Client: A phenylalanine on a loop stands out at this site on an Actinomycetes RNA methyltransferase. How does the starting nanobody engage it?

The target sequence is: MAFDEELADRVRELIGPEPGLAEKRMFGGLAMLLNGNMAVGVRGQGGLLVRVDPDESDDLLVEPGADLMEMRGRRLRGWLTVAPSACRSDADLGRWVGRGWRTRGASPRSRRRGEPSHRAGSRS

The starting nanobody is: EVQLVESGGGLVQPGRSLTLSCAASGFTIDAYILGWYRQAPGKQRELVAAIESGYTYYADSVKGRFTISRDNAKNSIYLQMNSLRPEDTALYYCAANDLATWDDYWGQGTQVTVSS

Backbone model:
């Protein structure tokens, strides 16, 4: 009945420690917030809820497993549900988490010369 | 101001049904996740059912017996509780969760007591 704890751990590793990071639980899910704003949530029914730029929603809907969150019969631009199948690979998960994190104006995790990254050693 | 007001609780015999209602005011419910929690004496509050876009969630202990629904015209959610058992006895809370901030809002609770 709880959210996928392994998926949540994978998301935590991608985000890493950061000032202003908070986690909140409700309705069987886990939300990860930056400076009080939801960026990525791990849904109790599986998969993610990702905050994206509302103007990018249509472009992102072509991605496998992405759909607009629908509330009260309205599709909510800027809020995407991402199916569990689209979170299986580390590459796919990293792209979705990165989109949510960037939308909140968060910097990518700090990279220092010589420090290992969590998954892929991108050094740009 | 956000308010959630539950109603419909009461004393019923095992096997009977009740419908809980939760009326929302101070916002529309279209950008909030809504659901029901319950708390029995001496126990922690537990999630019973939730409703969001394209998805309903139920605790294992209530699956097949309880149904959550939403009426947007009345700005309300409901919990239909069938085949009630003594272990369903609890204070039932309506709850809402703002998608943007994950702030939570709670009603005052409505008591459900299942006893012969």
């Amino acid at each position: 009945m709880a959210f996928d704890e392994e998926l949540a751990d994978r998301v935590r590793e991608l985000i890493g420690p950061e000032p202003g990071l908070a986690e909140k639980r409700m309705f069987g899910g886990l939300a990860m917030l930056l400076n009080g704003n939801m960026a990525v949530g791990v849904r109790g029914q599986g998969g993610l809820l990702v905050r994206v730029d509302p103007d990018e929603s249509d472009d992102l809907l072509v991605e496998p497993g992405a759909d607009l969150m629908e509330m009260r019969g309205r599709r909510l631009r800027g809020w995407l549900t991402v199916a569990p199948s689209a979170c299986r690979s580390d590459a796919d998960l990293g792209r979705w988490v990165g989109r949510g994190w960037r939308t909140r104006g968060a910097s990518p995790r700090s990279r220092r010369r010589g420090e290992p990254s969590h998954r892929a050693g991108s050094r740009s | 101001e956000v308010q959630l007001v539950e109603s419909g609780g009461g004393l019923v015999q095992p096997g009977r049904s009740l419908t809980l209602s939760c009326a929302a005011s101070g916002f529309t419910i279209d950008a909030y996740i809504l659901g029901w929690y319950r708390q029995a004496p001496g126990k922690q509050r537990e999630l019973v059912a939730a409703i969001e876009s394209g998805y309903t969630y139920y605790a294992d202990s209530v699956k097949g017996r309880f149904t959550i629904s939403r009426d947007n015209a009345k700005n309300s959610i409901y919990l239909q509780m069938n085949s009630l058992r003594p272990e369903d006895t609890a204070l039932y809370y309506c709850a809402a969760n703002d998608l943007a901030t994950w702030d939570d809002y709670w009603g005052q609770g409505t008591q459900v007591t299942v006893s012969s």

Consultant: All structures and binding outcomes here come from computation, not measurement. Numbering runs sequentially along each chain, without an antibody scheme.

That phenylalanine is target F27, surrounded by binder I33, Y37, L47, A50, A95 and N97. In the binder's CDR3, W102 rests against target K24, M26, A31 and M38, while L99 and A100 meet target W79. Salt bridges join binder E52 to target R43 and binder D103 to target K24. Each variant is compared with the reference, the best design so far.

Client: What does S to G at position 53 do?

Consultant: Predicted binding is essentially unchanged, and the starting design stays the reference. In CDR2, S53 lies against target M69 and hydrogen bonds to the backbone of E70. Glycine only grazes target E70 and M71, which suggests that the serine's contacts bring little net benefit.

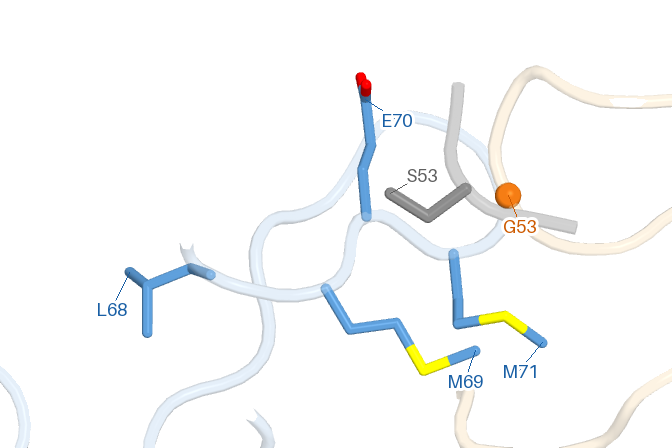
S to G at position 53 near target M69, E70 and M71, with the old side chain in gray, the new in orange and target residues in blue. The close-ups each come from a single predicted structure, whose polar contacts are dashed; the text counts only contacts that most of the models share.

Client: How about T to W at position 28 with D to A at position 103?

Consultant: Predicted binding is greatly reduced. In the reference, T28 brushes target R72 and D103 pairs with target K24. Alanine cannot make that salt bridge, and tryptophan adds bulk to CDR1. Either could matter, but the variant has no reliable modelled placement to inspect.

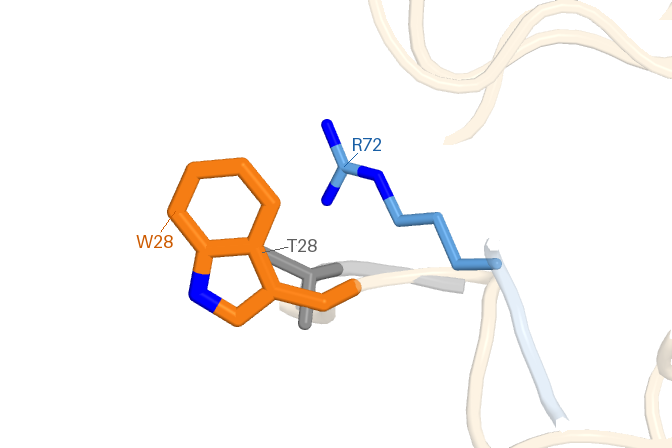
T to W at position 28, shown with target R72.

Client: And G to Y at position 35 with S to V at position 53?

Consultant: The pair is computed to be strongly unfavorable. G35 sits just within reach of target F27, so a tyrosine might crowd it. Valine replaces the serine hydroxyl near target E70 with a branched, nonpolar group. The variant's position on the target is uncertain, and neither substitution can be singled out.

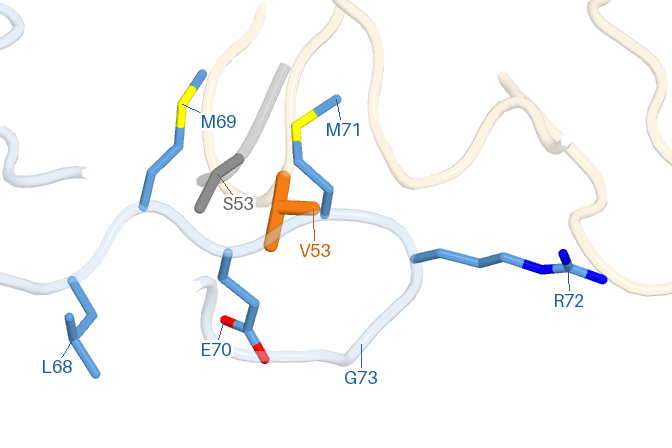
S to V at position 53, beside the target stretch from L68 to G73.

Client: What about L to Y at position 99 with T to E at position 101?

Consultant: Predicted binding is sharply reduced. Beforehand, L99 contacts target M69 and W79, and the backbone of T101 hydrogen bonds to target K24. A larger ring or an added charge might disturb the fit of CDR3, though no dependable complex emerges to show how.

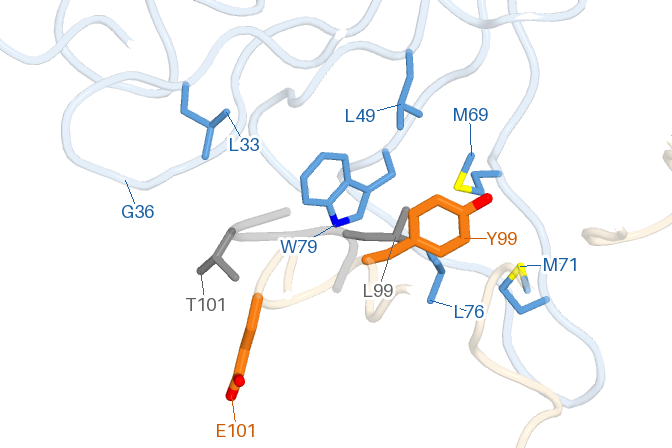
L to Y at position 99 and T to E at position 101, with target residues including L33, L49, M69 and W79.

Client: What happens with Y to S at position 55?

Consultant: Predicted binding is improved, and this variant becomes the reference. The tyrosine leans on target Q45, whereas serine hardly reaches it. Less contact does not by itself explain a gain; perhaps the aromatic ring is awkward to accommodate beside this polar loop residue.

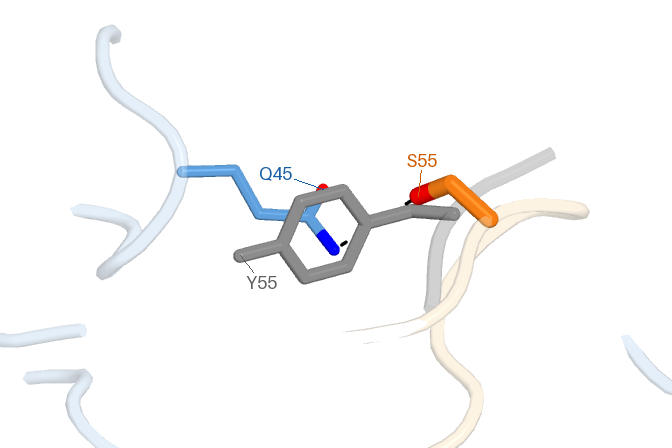
Y to S at position 55, next to target Q45.

Client: How does E to D at position 52 fare alongside W to M at position 102?

Consultant: That combination is computed to be highly unfavorable. E52 forms the salt bridge to target R43 and touches M69, while W102 spreads over target K24, A31, L33, M38 and L49. Aspartate keeps the charge with less reach, and methionine lacks the broad ring. Both are plausible costs, but the variant cannot be placed with confidence.

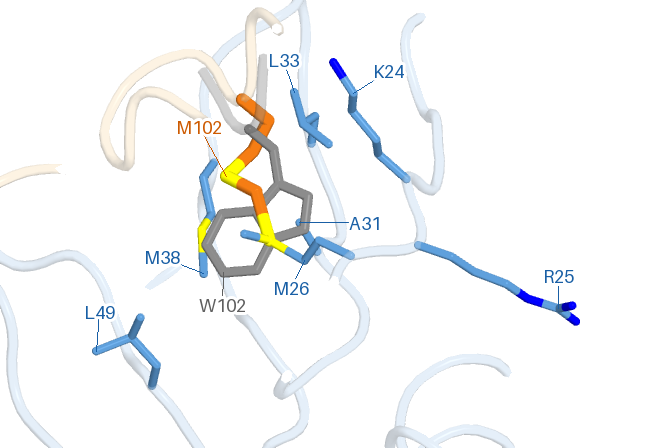
W to M at position 102, among target K24, M26, A31, L33, M38 and L49.

Client: And L to Q at position 34 with S to L at position 55?

Consultant: Together they are computed to be favorable, and both carry forward into the new reference. Position 34 only skims target F27 before and after, and position 55 trades a faint contact with target Q45 for one with R43. Elsewhere, binder A31 gains contact with target W79, and binder N75 loses a hydrogen bond to target R72. The loops may be settling differently, but neither substitution can take the credit alone.

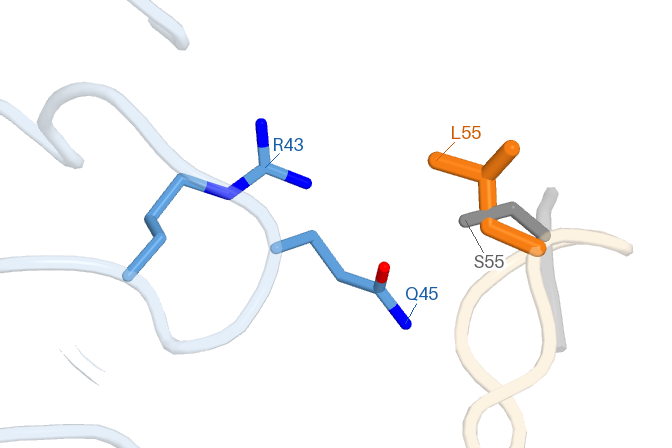
S to L at position 55, with target R43 and Q45.

Client: What is the effect of W to F at position 102?

Consultant: Predicted binding is greatly reduced. Phenylalanine still meets target K24, M26, A31 and M38, exchanging R25 for L33. However, binder Y37 and A100 lose their hydrogen bonds to the backbones of target F27 and M38, and binder L99 leaves target L49. The larger tryptophan ring seems to seat the binder so that these other contacts can form.

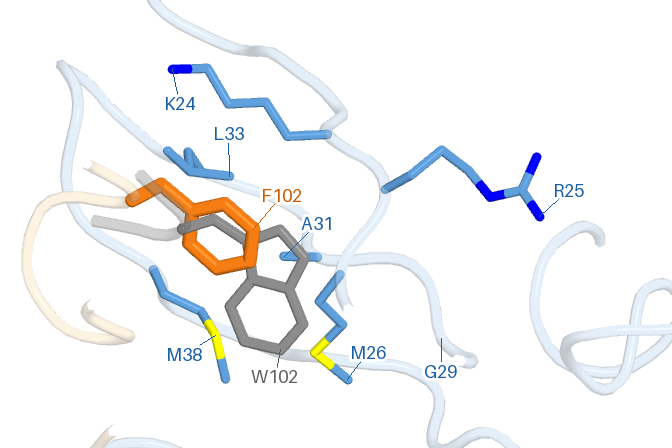
W to F at position 102, amid target K24, R25, M26, A31, L33 and M38.

Client: What about A to L at position 100?

Consultant: It is computed to be strongly unfavorable. Leucine keeps both the backbone hydrogen bond with target M38 and the contact with W79. Binder W102 loses touch with target R25, while binder D30 gains contact with target R72. These modest shifts do not explain so large a drop, although the added bulk may strain CDR3.

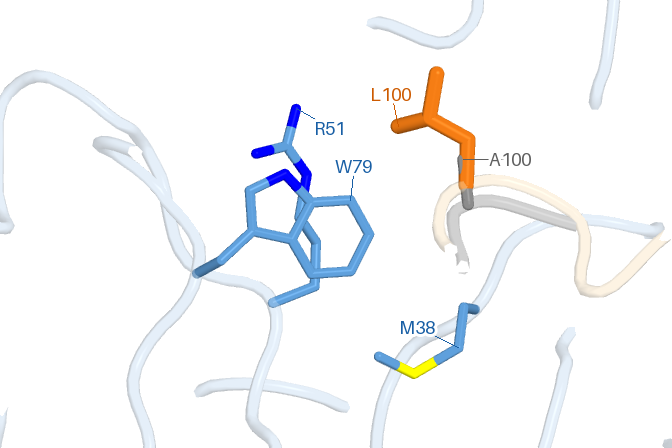
A to L at position 100, near target M38, R51 and W79.

Client: And L to Y at position 99 on its own?

Consultant: Predicted binding is reduced. Both side chains touch target L49, M69 and W79, so the partners offer no explanation. This hydrophobic patch may suit a compact aliphatic group better than a flat ring with a polar tip.

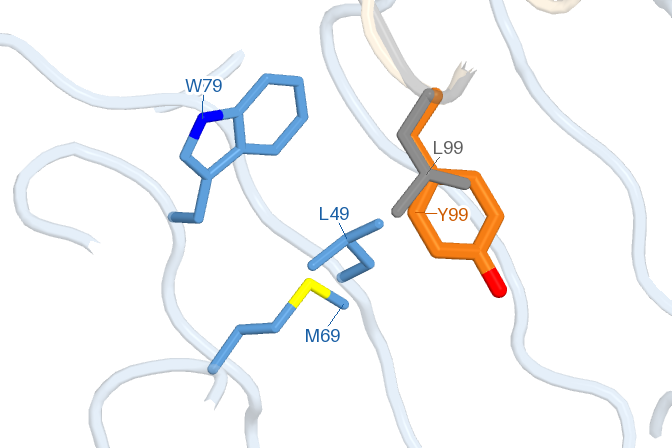
L to Y at position 99, against target L49, M69 and W79.

Client: How does I to G at position 33 come out?

Consultant: Predicted binding is improved, making this the reference. Isoleucine presses against target F27, which glycine scarcely touches, but the neighboring binder Y32 now reaches that ring. Binder A31 moves from target W79 to M71, and the backbone of binder I29 gains a hydrogen bond to target R72. Binder Y32 gives up target R72, and binder L99 gives up target L49. Removing the branched side chain plausibly lets CDR1 rearrange into a better overall fit.

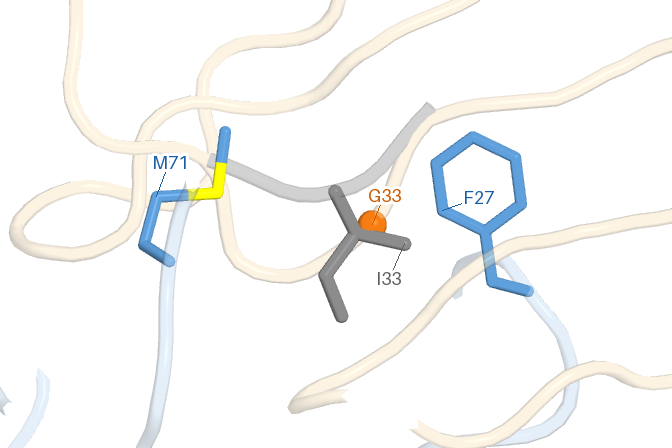
I to G at position 33, with target F27 and M71.

Client: What does S to M at position 53 give?

Consultant: A large reduction in predicted binding. Methionine keeps target M69 and reaches L49, but loses the hydrogen bond to the E70 backbone. Binder I29 and T101 also lose their backbone hydrogen bonds to target R72 and K24, and binder Y32 comes off target F27. Since glycine is tolerated here in the starting design, excess size is a likelier cause than the missing hydroxyl.

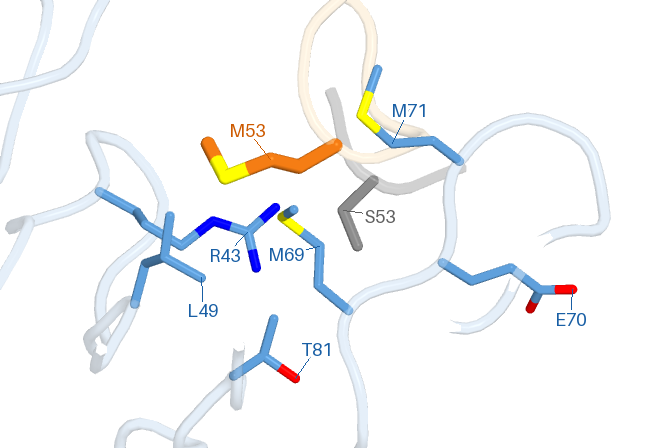
S to M at position 53, with target residues including L49, M69 and E70.

Client: How about Q to E at position 34 with N to Q at position 97?

Consultant: The pair is computed to be unfavorable. Q34, which now lies against target M71, becomes a glutamate paired with target R72, and binder A31 loses its own M71 contact. Position 97 touches target M26 and F27 either way. The new salt bridge may pull CDR1 out of place, or the longer glutamine may fit less well; this variant cannot separate the two.

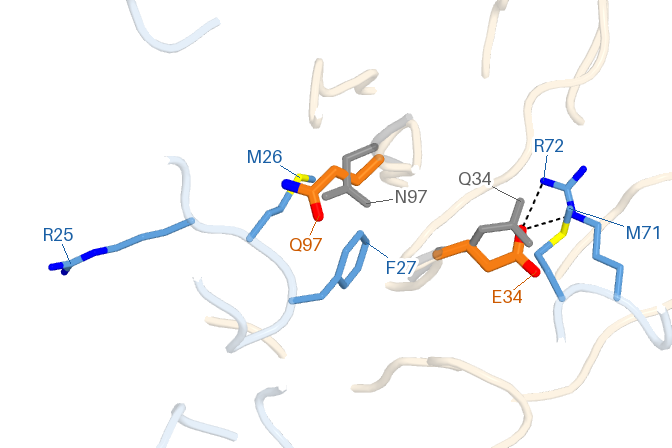
Q to E at position 34 and N to Q at position 97, near target M26, F27, M71 and R72.

Client: And W to I at position 102?

Consultant: Predicted binding is steeply reduced. In the reference, the tryptophan spans target K24, R25, M26, G29, L30, A31 and M38; with isoleucine, no trustworthy arrangement is found. Taken with the phenylalanine result, this suggests that hydrophobic character alone cannot replace the broad, flat indole.

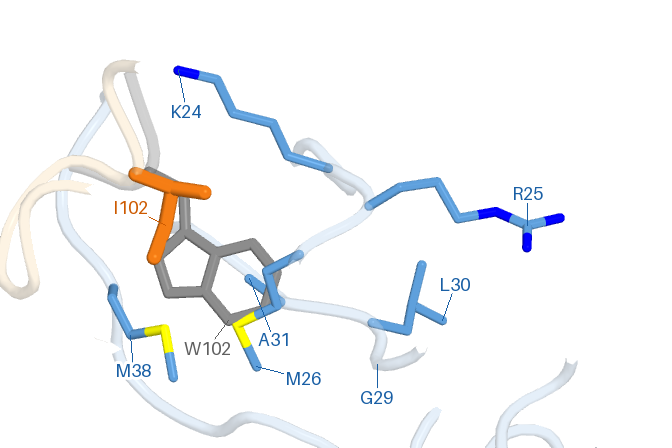
W to I at position 102, among target K24, R25, M26, G29, L30, A31 and M38.

Client: What about Y to V at position 57 with N to S at position 97?

Consultant: This variant is computed to be very unfavorable. Valine still touches target M1 and adds Q45, but cannot make the tyrosine's hydrogen bond to the M1 backbone. Serine retains target M26 and F27. In CDR1, I29 loses its hydrogen bond to target R72, and binder A31 parts from target M71. Either substitution could be responsible.

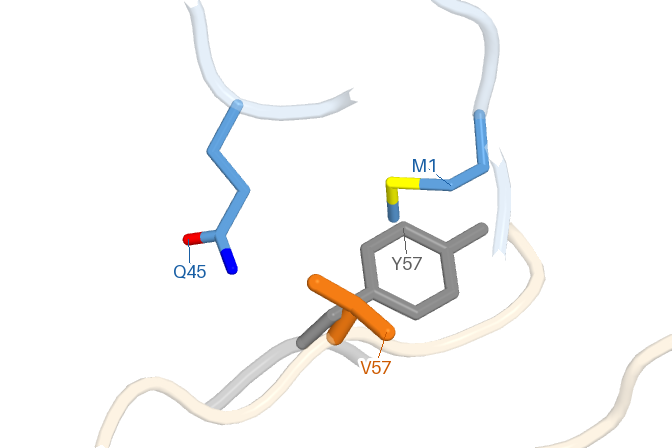
Y to V at position 57, beside target M1 and Q45.

Client: What happens with Q to N at position 34?

Consultant: Predicted binding is greatly reduced. Glutamine rests on target M71, and asparagine offers the same amide on a chain one carbon shorter. Reach or CDR1 shape may be at stake, but the modelled complex is too uncertain to tell.

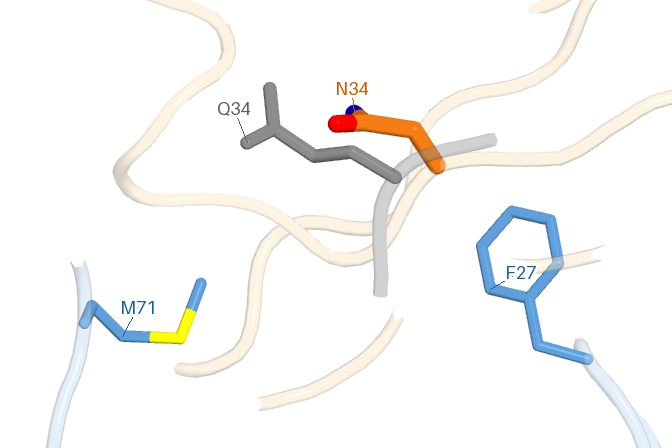
Q to N at position 34, with target F27 and M71.

Client: And D to N at position 103?

Consultant: It is computed to be unfavorable, so the reference stands. The salt bridge with target K24 becomes a hydrogen bond. Because the two side chains are so similar in size, the negative charge is probably what counts.

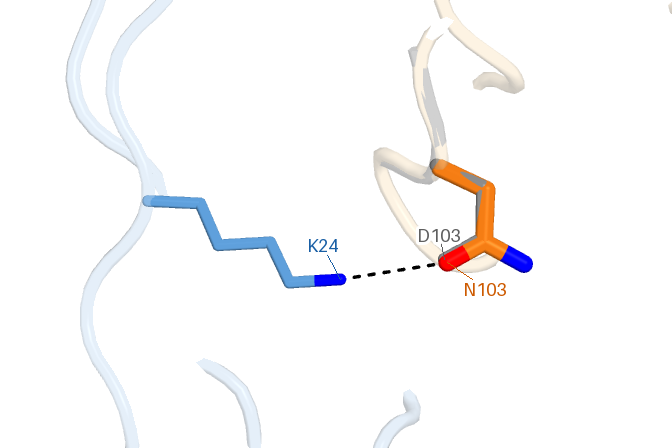
D to N at position 103, next to target K24.

Client: Which design is best overall?

Consultant: The one carrying I to G at position 33, L to Q at position 34 and Y to L at position 55, the latter by way of serine. Its predicted binding is greatly improved over the start, and its interface is modelled with confidence.

Its sequence is: EVQLVESGGGLVQPGRSLTLSCAASGFTIDAYGQGWYRQAPGKQRELVAAIESGLTYYADSVKGRFTISRDNAKNSIYLQMNSLRPEDTALYYCAANDLATWDDYWGQGTQVTVSS

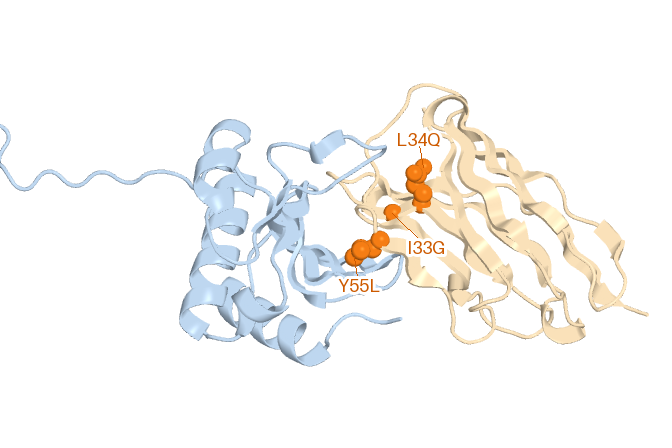
The whole final complex, with the target in pale blue, the binder in pale orange and the side chains that differ from the start as orange spheres.

Client: So what does this target want from a binder?

Consultant: The predictions favor a largely aromatic and aliphatic cradle for target F27, formed by binder Y32, Y37, L47, A50, A95 and N97, although none of these is varied alone. In CDR3 they favor tryptophan at 102 across the strands bearing target M26 and M38, leucine at 99 and a small alanine at 100 against target W79, and a negative charge at 103 facing target K24.

In CDR1, they favor glycine at 33 and glutamine at 34, with the loop lying along target M71 and R72. In CDR2, position 53 does best small, and 55 does not need an aromatic ring. Binder E52 and Y57 make polar links to target R43 and M1, though the evidence for keeping them comes only from paired substitutions.

The predictions argue against smaller side chains at 102, extra bulk at 53 or 100, tyrosine at 99, asparagine at 34 and a neutral residue at 103. They also favor judging a substitution by the whole interface, since a side chain can keep its own contacts while its neighbors lose theirs.